Client: The target is large ribosomal subunit protein uL23 from a Candidatus Woesearchaeota archaeon: MAATKRTEKGGEPPAKKEERVPIALDPYTIIKHPLSTEKGVRLMEAENKLLFVIDANATKRDVKTAIEKLYAAKVRNVNTFIQYGQKRAYVTFSAETPAINVATNLGLI

The starting minibinder is: SAEGMSEEEIKFTIRFYLYAALNQEDPEEEIRYVKKLLKKRGFKKYEPFIEKTIREVRRELKKRRAQ

Structure prediction before any mutation:
């Protein structure tokens, strides 16, 4: 229940059903999809990074939290930028989380 | 296609969302949620690929549980 019932005002315990998650904190809203480009593959191997298209309003912190929630991964750093009309992020994983392992678990390779 | 995405980007998106289920507390519930999400976001036309990907994810779940 990742995206429903975002109420701080409703204060009701989630015991009856849905977890309160603001739409901006929903991992599937924050992380739109990975990109598998030639540069991205080189950076995965050389710098332990993966490239994602992200929500235009997502912060580096939003991206880190979302990735760690979705993929059980430790994120060391996030760099965001605009390219081709999209907000994108390189996510650098900690050494204990090789980017190649994350890509394999995601089915990118 | 979903909102000006290339077919490759669409396939990456479908795989990306569905494979996230492998890392969730209740993978089958996550698969159901993601399937609905993908259809709402305009991926319904790719339902055969979505179903194929779900089968791949379930196969991987079975392999991980057998270890």
């Amino acid at each position: 229940m990742a995206a429903t019932k975002r109420t701080e005002k409703g204060g009701e315990p989630p015991a009856k059903k849905e977890e309160r998650v603001p739409i901006a904190l929903d991992p599937y809203t924050i992380i739109k999809h990975p990109l598998s480009t030639e540069k991205g593959v080189r950076l995965m191997e050389a710098e332990n990074k993966l490239l994602f298209v992200i929500d235009a309003n997502a912060t580096k912190r939003d991206v880190k939290t979302a990735i760690e929630k979705l993929y059980a991964a430790k994120v060391r750093n996030v760099n965001t930028f605009i390219q081709y009309g999209q907000k994108r992020a390189y996510v650098t994983f900690s050494a204990e989380t090789p980017a190649i392992n994350v890509a394999t678990n995601l089915g990118l390779i | 296609s979903a909102e000006g995405m290339s077919e490759e980007e669409i396939k990456f998106t479908i795989r990306f969302y569905l494979y996230a289920a492998l890392n969730q507390e209740d993978p089958e519930e996550e698969i159901r949620y993601v399937k609905k999400l993908l259809k709402k976001r305009g991926f319904k036309k790719y339902e055969p690929f979505i179903e194929k990907t779900i089968r791949e994810v379930r196969r991987e779940l079975k392999k991980r549980r057998a270890q």

Consultant: All structures and mutation effects here are inferred from computational predictions rather than measured.

Client: Is any binding benefit predicted from F16Y?

Consultant: None; it's a predicted liability. Phe16, in the binder's first helix, rests against target Ile31, Pro34, Phe52, Tyr71 and Leu106, with a backbone hydrogen bond to Tyr71. Tyrosine keeps all of that except Phe52. Its added hydroxyl probably sits awkwardly in this largely nonpolar pocket.

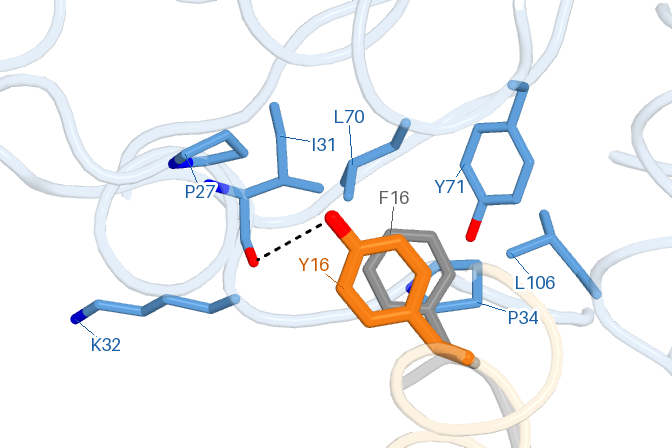
F16Y near target Ile31, Pro34, Tyr71 and Leu106, with the old side chain gray, the new one orange and target residues blue. The close-ups each come from a single predicted structure, whose polar contacts are dashed; the text goes by what most predictions agree on, which may be fewer bonds.

Client: Categorise M5T with A20Y: predicted to enhance affinity, reduce it or leave it alone?

Consultant: Strongly affinity-reducing, by prediction. Binder Met5, in a loop, touches target His33, while Ala20 in the first helix lies against target Leu70 and Tyr71. The mutant has no reliable placement on the target. Tyrosine may be too bulky for alanine's spot, but the two mutations' effects can't be separated.

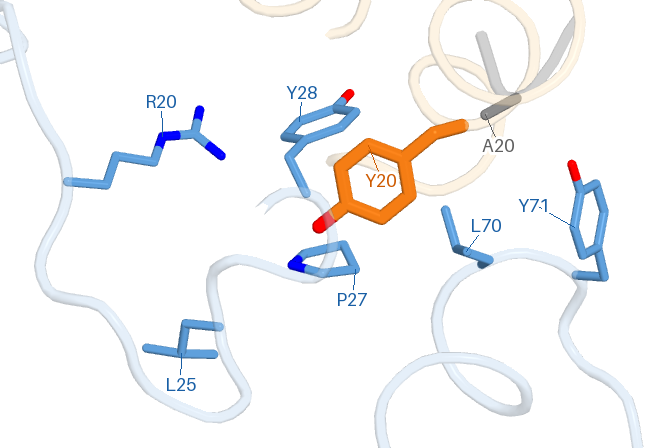
A20Y with target Pro27, Tyr28, Leu70 and Tyr71.

Client: How does M5H with Y17K look for binding?

Consultant: Very poor; modelled binding deteriorates sharply. Binder Tyr17, in the first helix, leans on target Tyr28 and Lys32 and hydrogen-bonds to the backbone of both, plus that of Ile31. The mutant's position is uncertain. Lysine lacks the ring and hydroxyl, a plausible cause, though Met5 changes too.

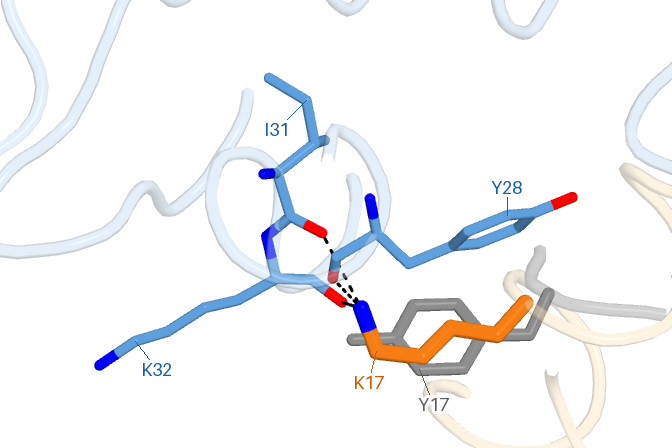
Y17K with target Tyr28, Ile31 and Lys32.

Client: Does Y19V bring any predicted benefit?

Consultant: No benefit, no harm, as modelled. Tyr19 in the binder's first helix covers target Asn105, Leu106 and Gly107, whereas valine only grazes Asn105. The binder shifts, its Arg15 gaining a hydrogen bond to the Leu106 backbone and its Ala20 reaching target Tyr28, which may compensate. The starting sequence remains the best design so far.

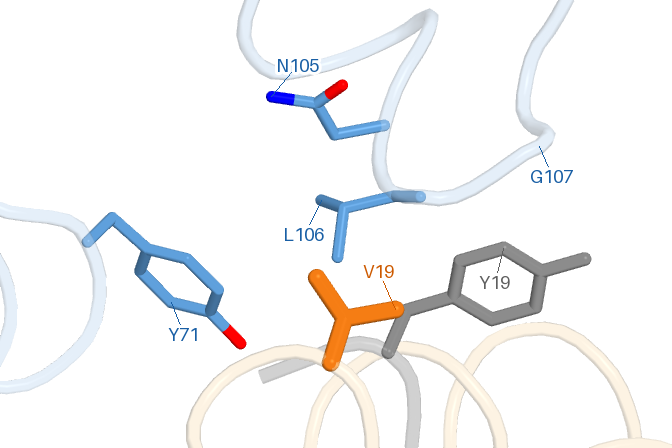
Y19V with target Tyr71, Asn105, Leu106 and Gly107.

Client: Which category do the predictions give E9D with Y33W?

Consultant: Affinity-reducing, they suggest. Binder residue 9 only brushes target Leu35 either way. In the second helix, Trp33 keeps tyrosine's contact with target Tyr28 and adds target Arg20, but binder Glu30 stops nestling against Tyr28. The larger ring may disturb that cluster, although it isn't tested alone.

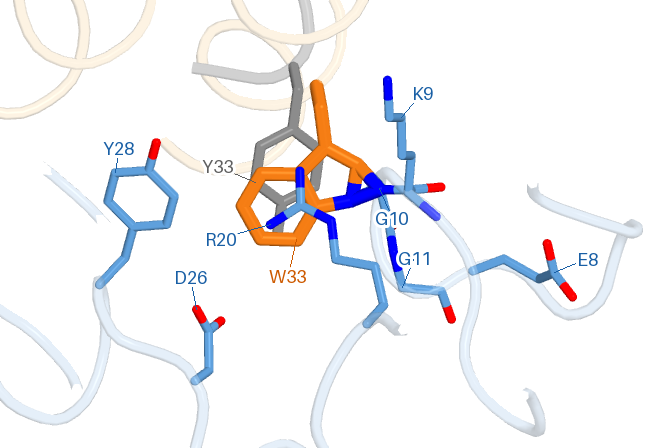
Y33W with target Arg20, Asp26 and Tyr28.

Client: What's the binding outlook for F16K with Y33E?

Consultant: Bleak, with a large predicted loss. The binder gives up the rings that meet the target's Phe52 pocket and Tyr28, and no dependable complex emerges. Burying lysine's charge among nonpolar residues would be costly, but either mutation could be responsible.

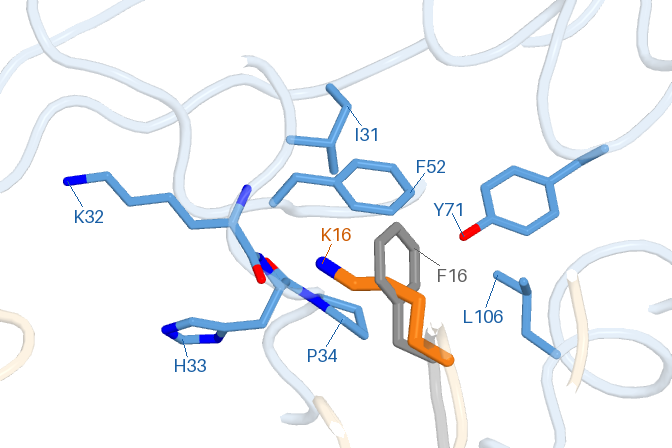
F16K laid onto the earlier design's pose, with target Ile31, Pro34, Phe52, Tyr71 and Leu106.

Client: Is any gain expected from M5N with R15Y?

Consultant: No, the pair is a predicted liability. Binder Arg15, in the first helix, touches target Gly107 and hydrogen-bonds to its backbone. Tyrosine lacks arginine's flexible reach and charge, while asparagine offers target His33 less nonpolar surface than methionine. Either might matter; the mutant's placement is too doubtful to tell.

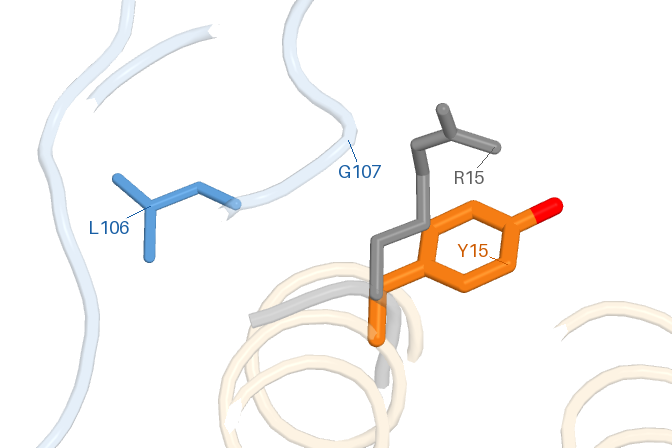
R15Y with target Leu106 and Gly107.

Client: How would you classify E30I with L37Y?

Consultant: As strongly affinity-reducing in the predictions. Both residues sit in the binder's second helix against target Tyr28, and Glu30 also hydrogen-bonds to it. Isoleucine cannot make that bond, and tyrosine needs more room than leucine. Both are only candidate explanations, since the mutant finds no convincing pose.

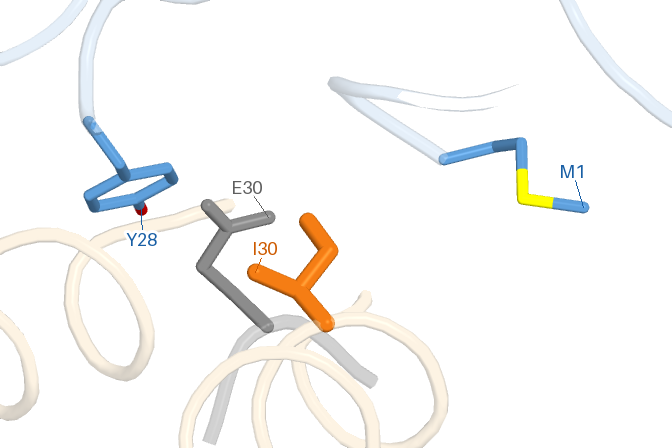
E30I laid onto the earlier design's pose, with target Met1 and Tyr28.

Client: How does L37F look on its own?

Consultant: Poor; predicted binding weakens. Binder Leu37 fits against target Tyr28, but with phenylalanine the complex becomes uncertain. Both side chains are hydrophobic, so I infer that shape matters and an aromatic ring fits less well here.

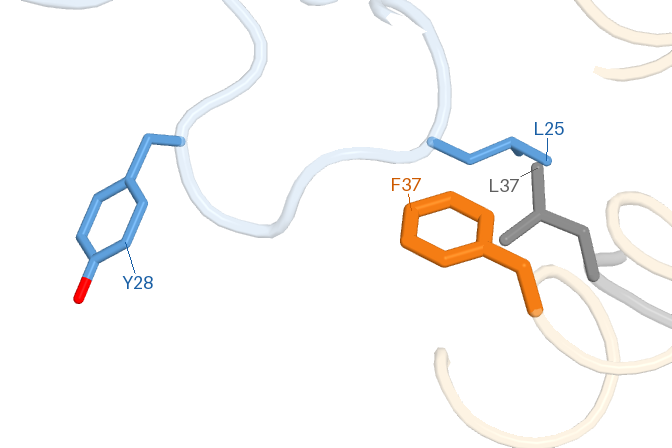
L37F with target Leu25 and Tyr28.

Client: Any predicted benefit from Y33M?

Consultant: None; it's expected to hurt binding. Binder Tyr33 lies against target Tyr28, and methionine leaves no trustworthy arrangement to inspect. A flexible chain may be a poor substitute for tyrosine's flat ring and hydroxyl.

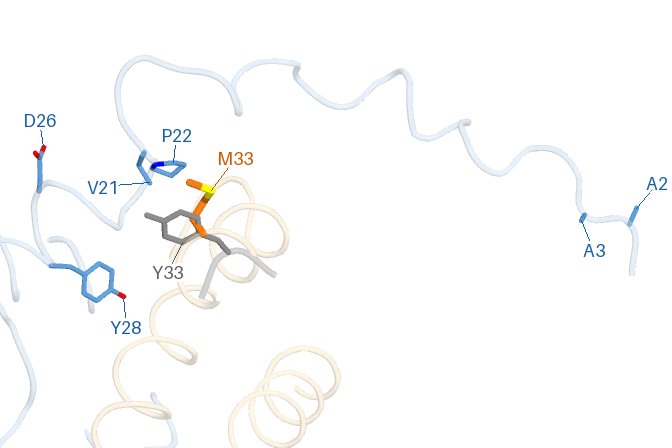
Y33M with target Pro22, Asp26 and Tyr28.

Client: Categorise F16L with E30D.

Consultant: Affinity-reducing, as computed. Leucine puts a branched chain where binder Phe16 fills the pocket by target Phe52, and aspartate shortens the acid that bonds to target Tyr28. The mutant's pose is unreliable, so contacts can't apportion the loss. We still hold the starting sequence.

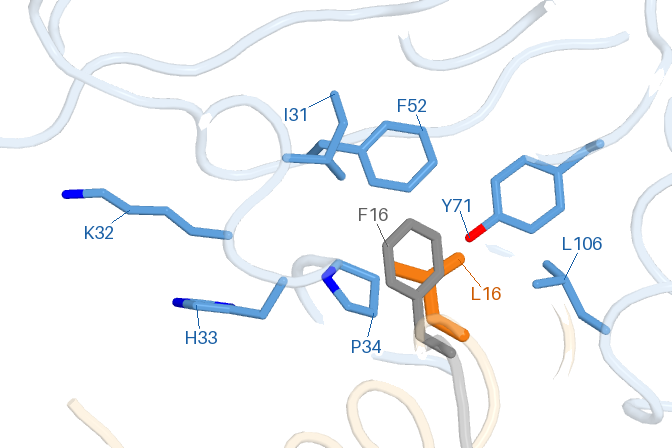
F16L with target Ile31, Pro34, Phe52, Tyr71 and Leu106.

Client: How does F12Q with F16M look for binding?

Consultant: Promising: predicted binding improves, making this the best design so far. In the binder's first helix, Phe12 touches target Pro34, Ser36 and Leu108; glutamine keeps only Leu108. Met16 retains phenylalanine's contacts and adds target His33.

The binder also shifts. Its Tyr19 gains contact with target Tyr71 and a hydrogen bond to Asn105, and its Tyr33 reaches target Asp26. In exchange, binder Tyr17 no longer rests on Lys32, Glu30 loses its packing against Tyr28, and Arg41 its bond to the Tyr28 backbone. Shedding two rigid rings may let the helix settle better, but neither mutation can take sole credit.

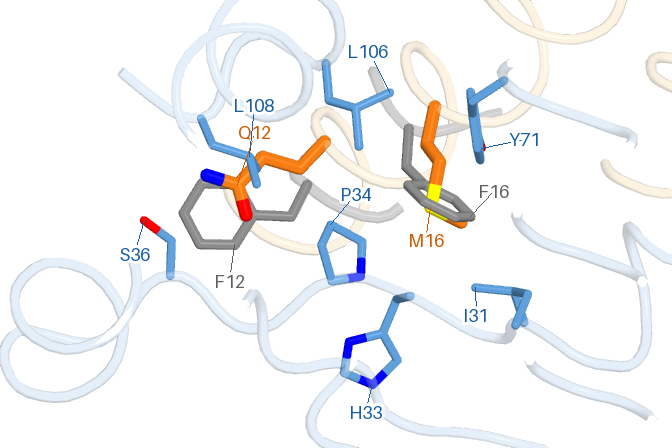
F12Q and F16M with target Ile31, His33, Pro34, Ser36, Tyr71, Leu106 and Leu108.

Client: On that design, is there any benefit from E30D alone?

Consultant: Yes, a predicted benefit, so it carries forward. Binder Glu30 now only hydrogen-bonds to target Tyr28; aspartate keeps the bond and also sits against that residue. The shorter chain probably makes a snugger fit. Its earlier failure may reflect F16L or the different background.

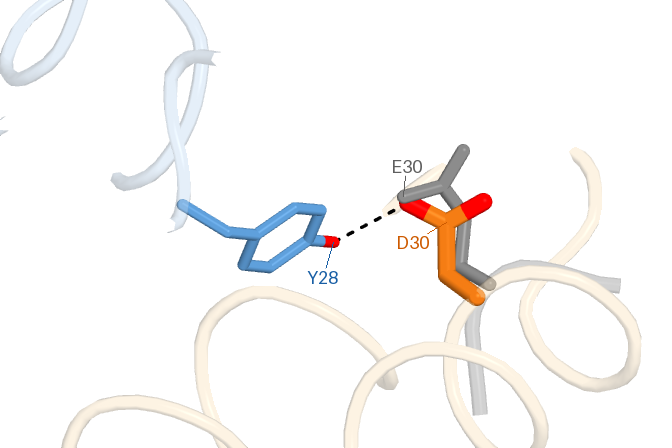
E30D with target Tyr28.

Client: Which category fits T13V with A20Y?

Consultant: Strongly affinity-reducing, the predictions say. In the first helix, binder Val13 touches target His33 just as threonine does. Tyr20 keeps target Leu70 but trades Tyr71 for Pro27, Tyr28 and Lys69. Meanwhile, binder Met16 loses His33, Phe52 and its backbone bond to Tyr71. The bulky ring probably props the helix away. That fits both A20Y mutants, though neither isolates it.

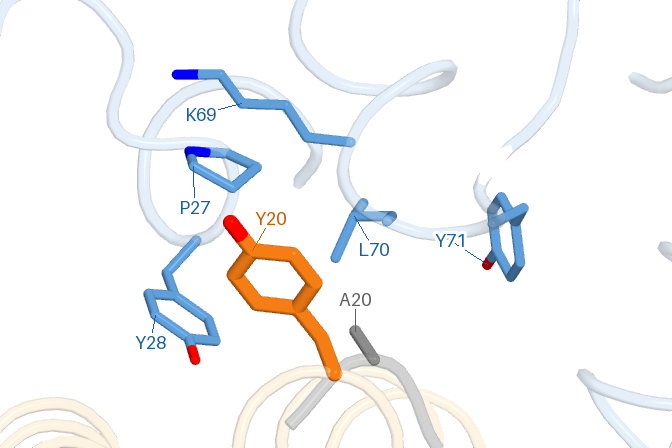
A20Y with target Pro27, Tyr28, Lys69, Leu70 and Tyr71.

Client: What's the outlook for Q24L?

Consultant: Poor; modelled binding deteriorates. Gln24, in the loop after the binder's first helix, hydrogen-bonds to the backbone of target Leu70. Leucine's side chain cannot do that and makes no consistent contact, suggesting this spot needs a polar group.

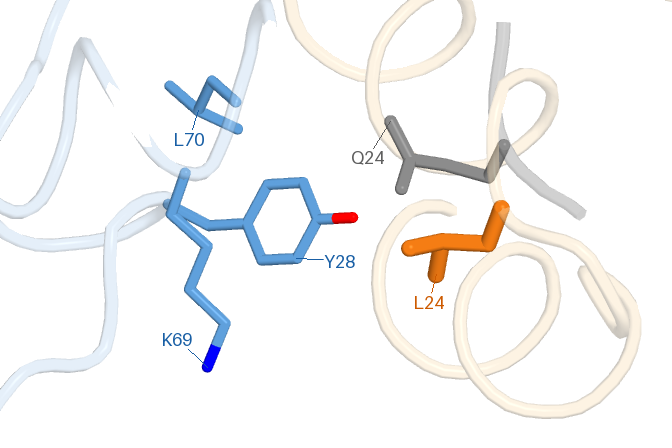
Q24L with target Tyr28, Lys69 and Leu70.

Client: Any binding benefit from M16A with N23M?

Consultant: Yes, a predicted one, and this becomes the best design so far. The contacts don't explain it. Binder Ala16 touches only target Pro34, giving up methionine's other contacts, and binder Tyr17 loses its bond to the target's Ile31 backbone. Residue 23, late in the first helix, only skims target Leu70, Tyr71 and Ala72 before and after. I can't credit either mutation, but filling the pocket appears unnecessary in this combination.

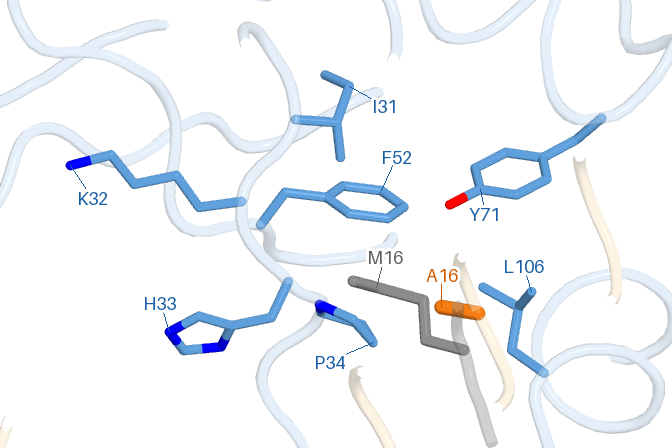
M16A with target Ile31, His33, Pro34, Phe52, Tyr71 and Leu106.

Client: Categorise Q12M with R15L.

Consultant: Strongly affinity-reducing, by prediction. Binder Met12 adds target Pro34 to its Leu108 contact. However, Arg15 now rests on target Leu106 and bonds to the Asn105 backbone, whereas leucine merely grazes Leu106 and Gly107. Binder Tyr17 regains its Ile31 bond, but Tyr19 loses Tyr71 and Asn105, hydrogen bond included. Removing arginine may loosen this whole edge, though Q12M could contribute.

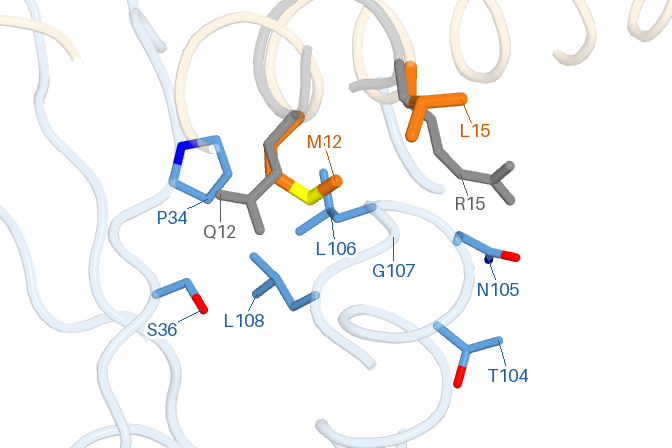
Q12M and R15L with target Pro34, Asn105, Leu106, Gly107 and Leu108.

Client: Which design is best overall?

Consultant: The one carrying F12Q, F16A, N23M and E30D: SAEGMSEEEIKQTIRAYLYAALMQEDPEEDIRYVKKLLKKRGFKKYEPFIEKTIREVRRELKKRRAQ

Its interface is confidently modelled, and its predicted binding is far better than the starting design's.

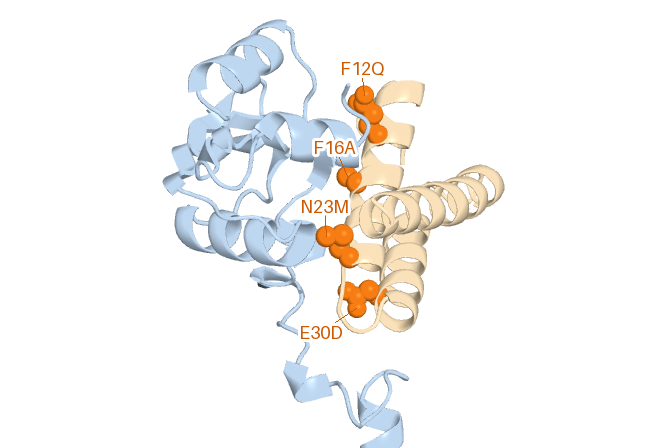
The whole final complex, with the target pale blue, the binder pale orange and side chains that differ from the start as orange spheres.

Client: What does this target want from a binder?

Consultant: The predictions favor surrounding target Tyr28 with binder Tyr17, Asp30, Tyr33, Val34 and Leu37. That means a short hydrogen-bonding acid at 30, leucine rather than a ring at 37, and tyrosine at 33, which also bonds to target Asp26.

They also favor polar side chains reaching the target's backbone: binder Tyr17 to Tyr28, Arg15 to Asn105, Gln24 now to Lys69, and Arg41 to Lys32. Binder Tyr19 and Arg64 add hydrogen bonds to Asn105, although valine is tolerated at 19 in the starting design.

Along the first helix, the favored combination is glutamine at 12, alanine at 16 and 20, and methionine at 23, though these are supported only by paired mutations. Avoid tyrosine at 16 and leucine at 24, and be wary of bulk at 20, charge at 16, or replacing Arg15 or Tyr17.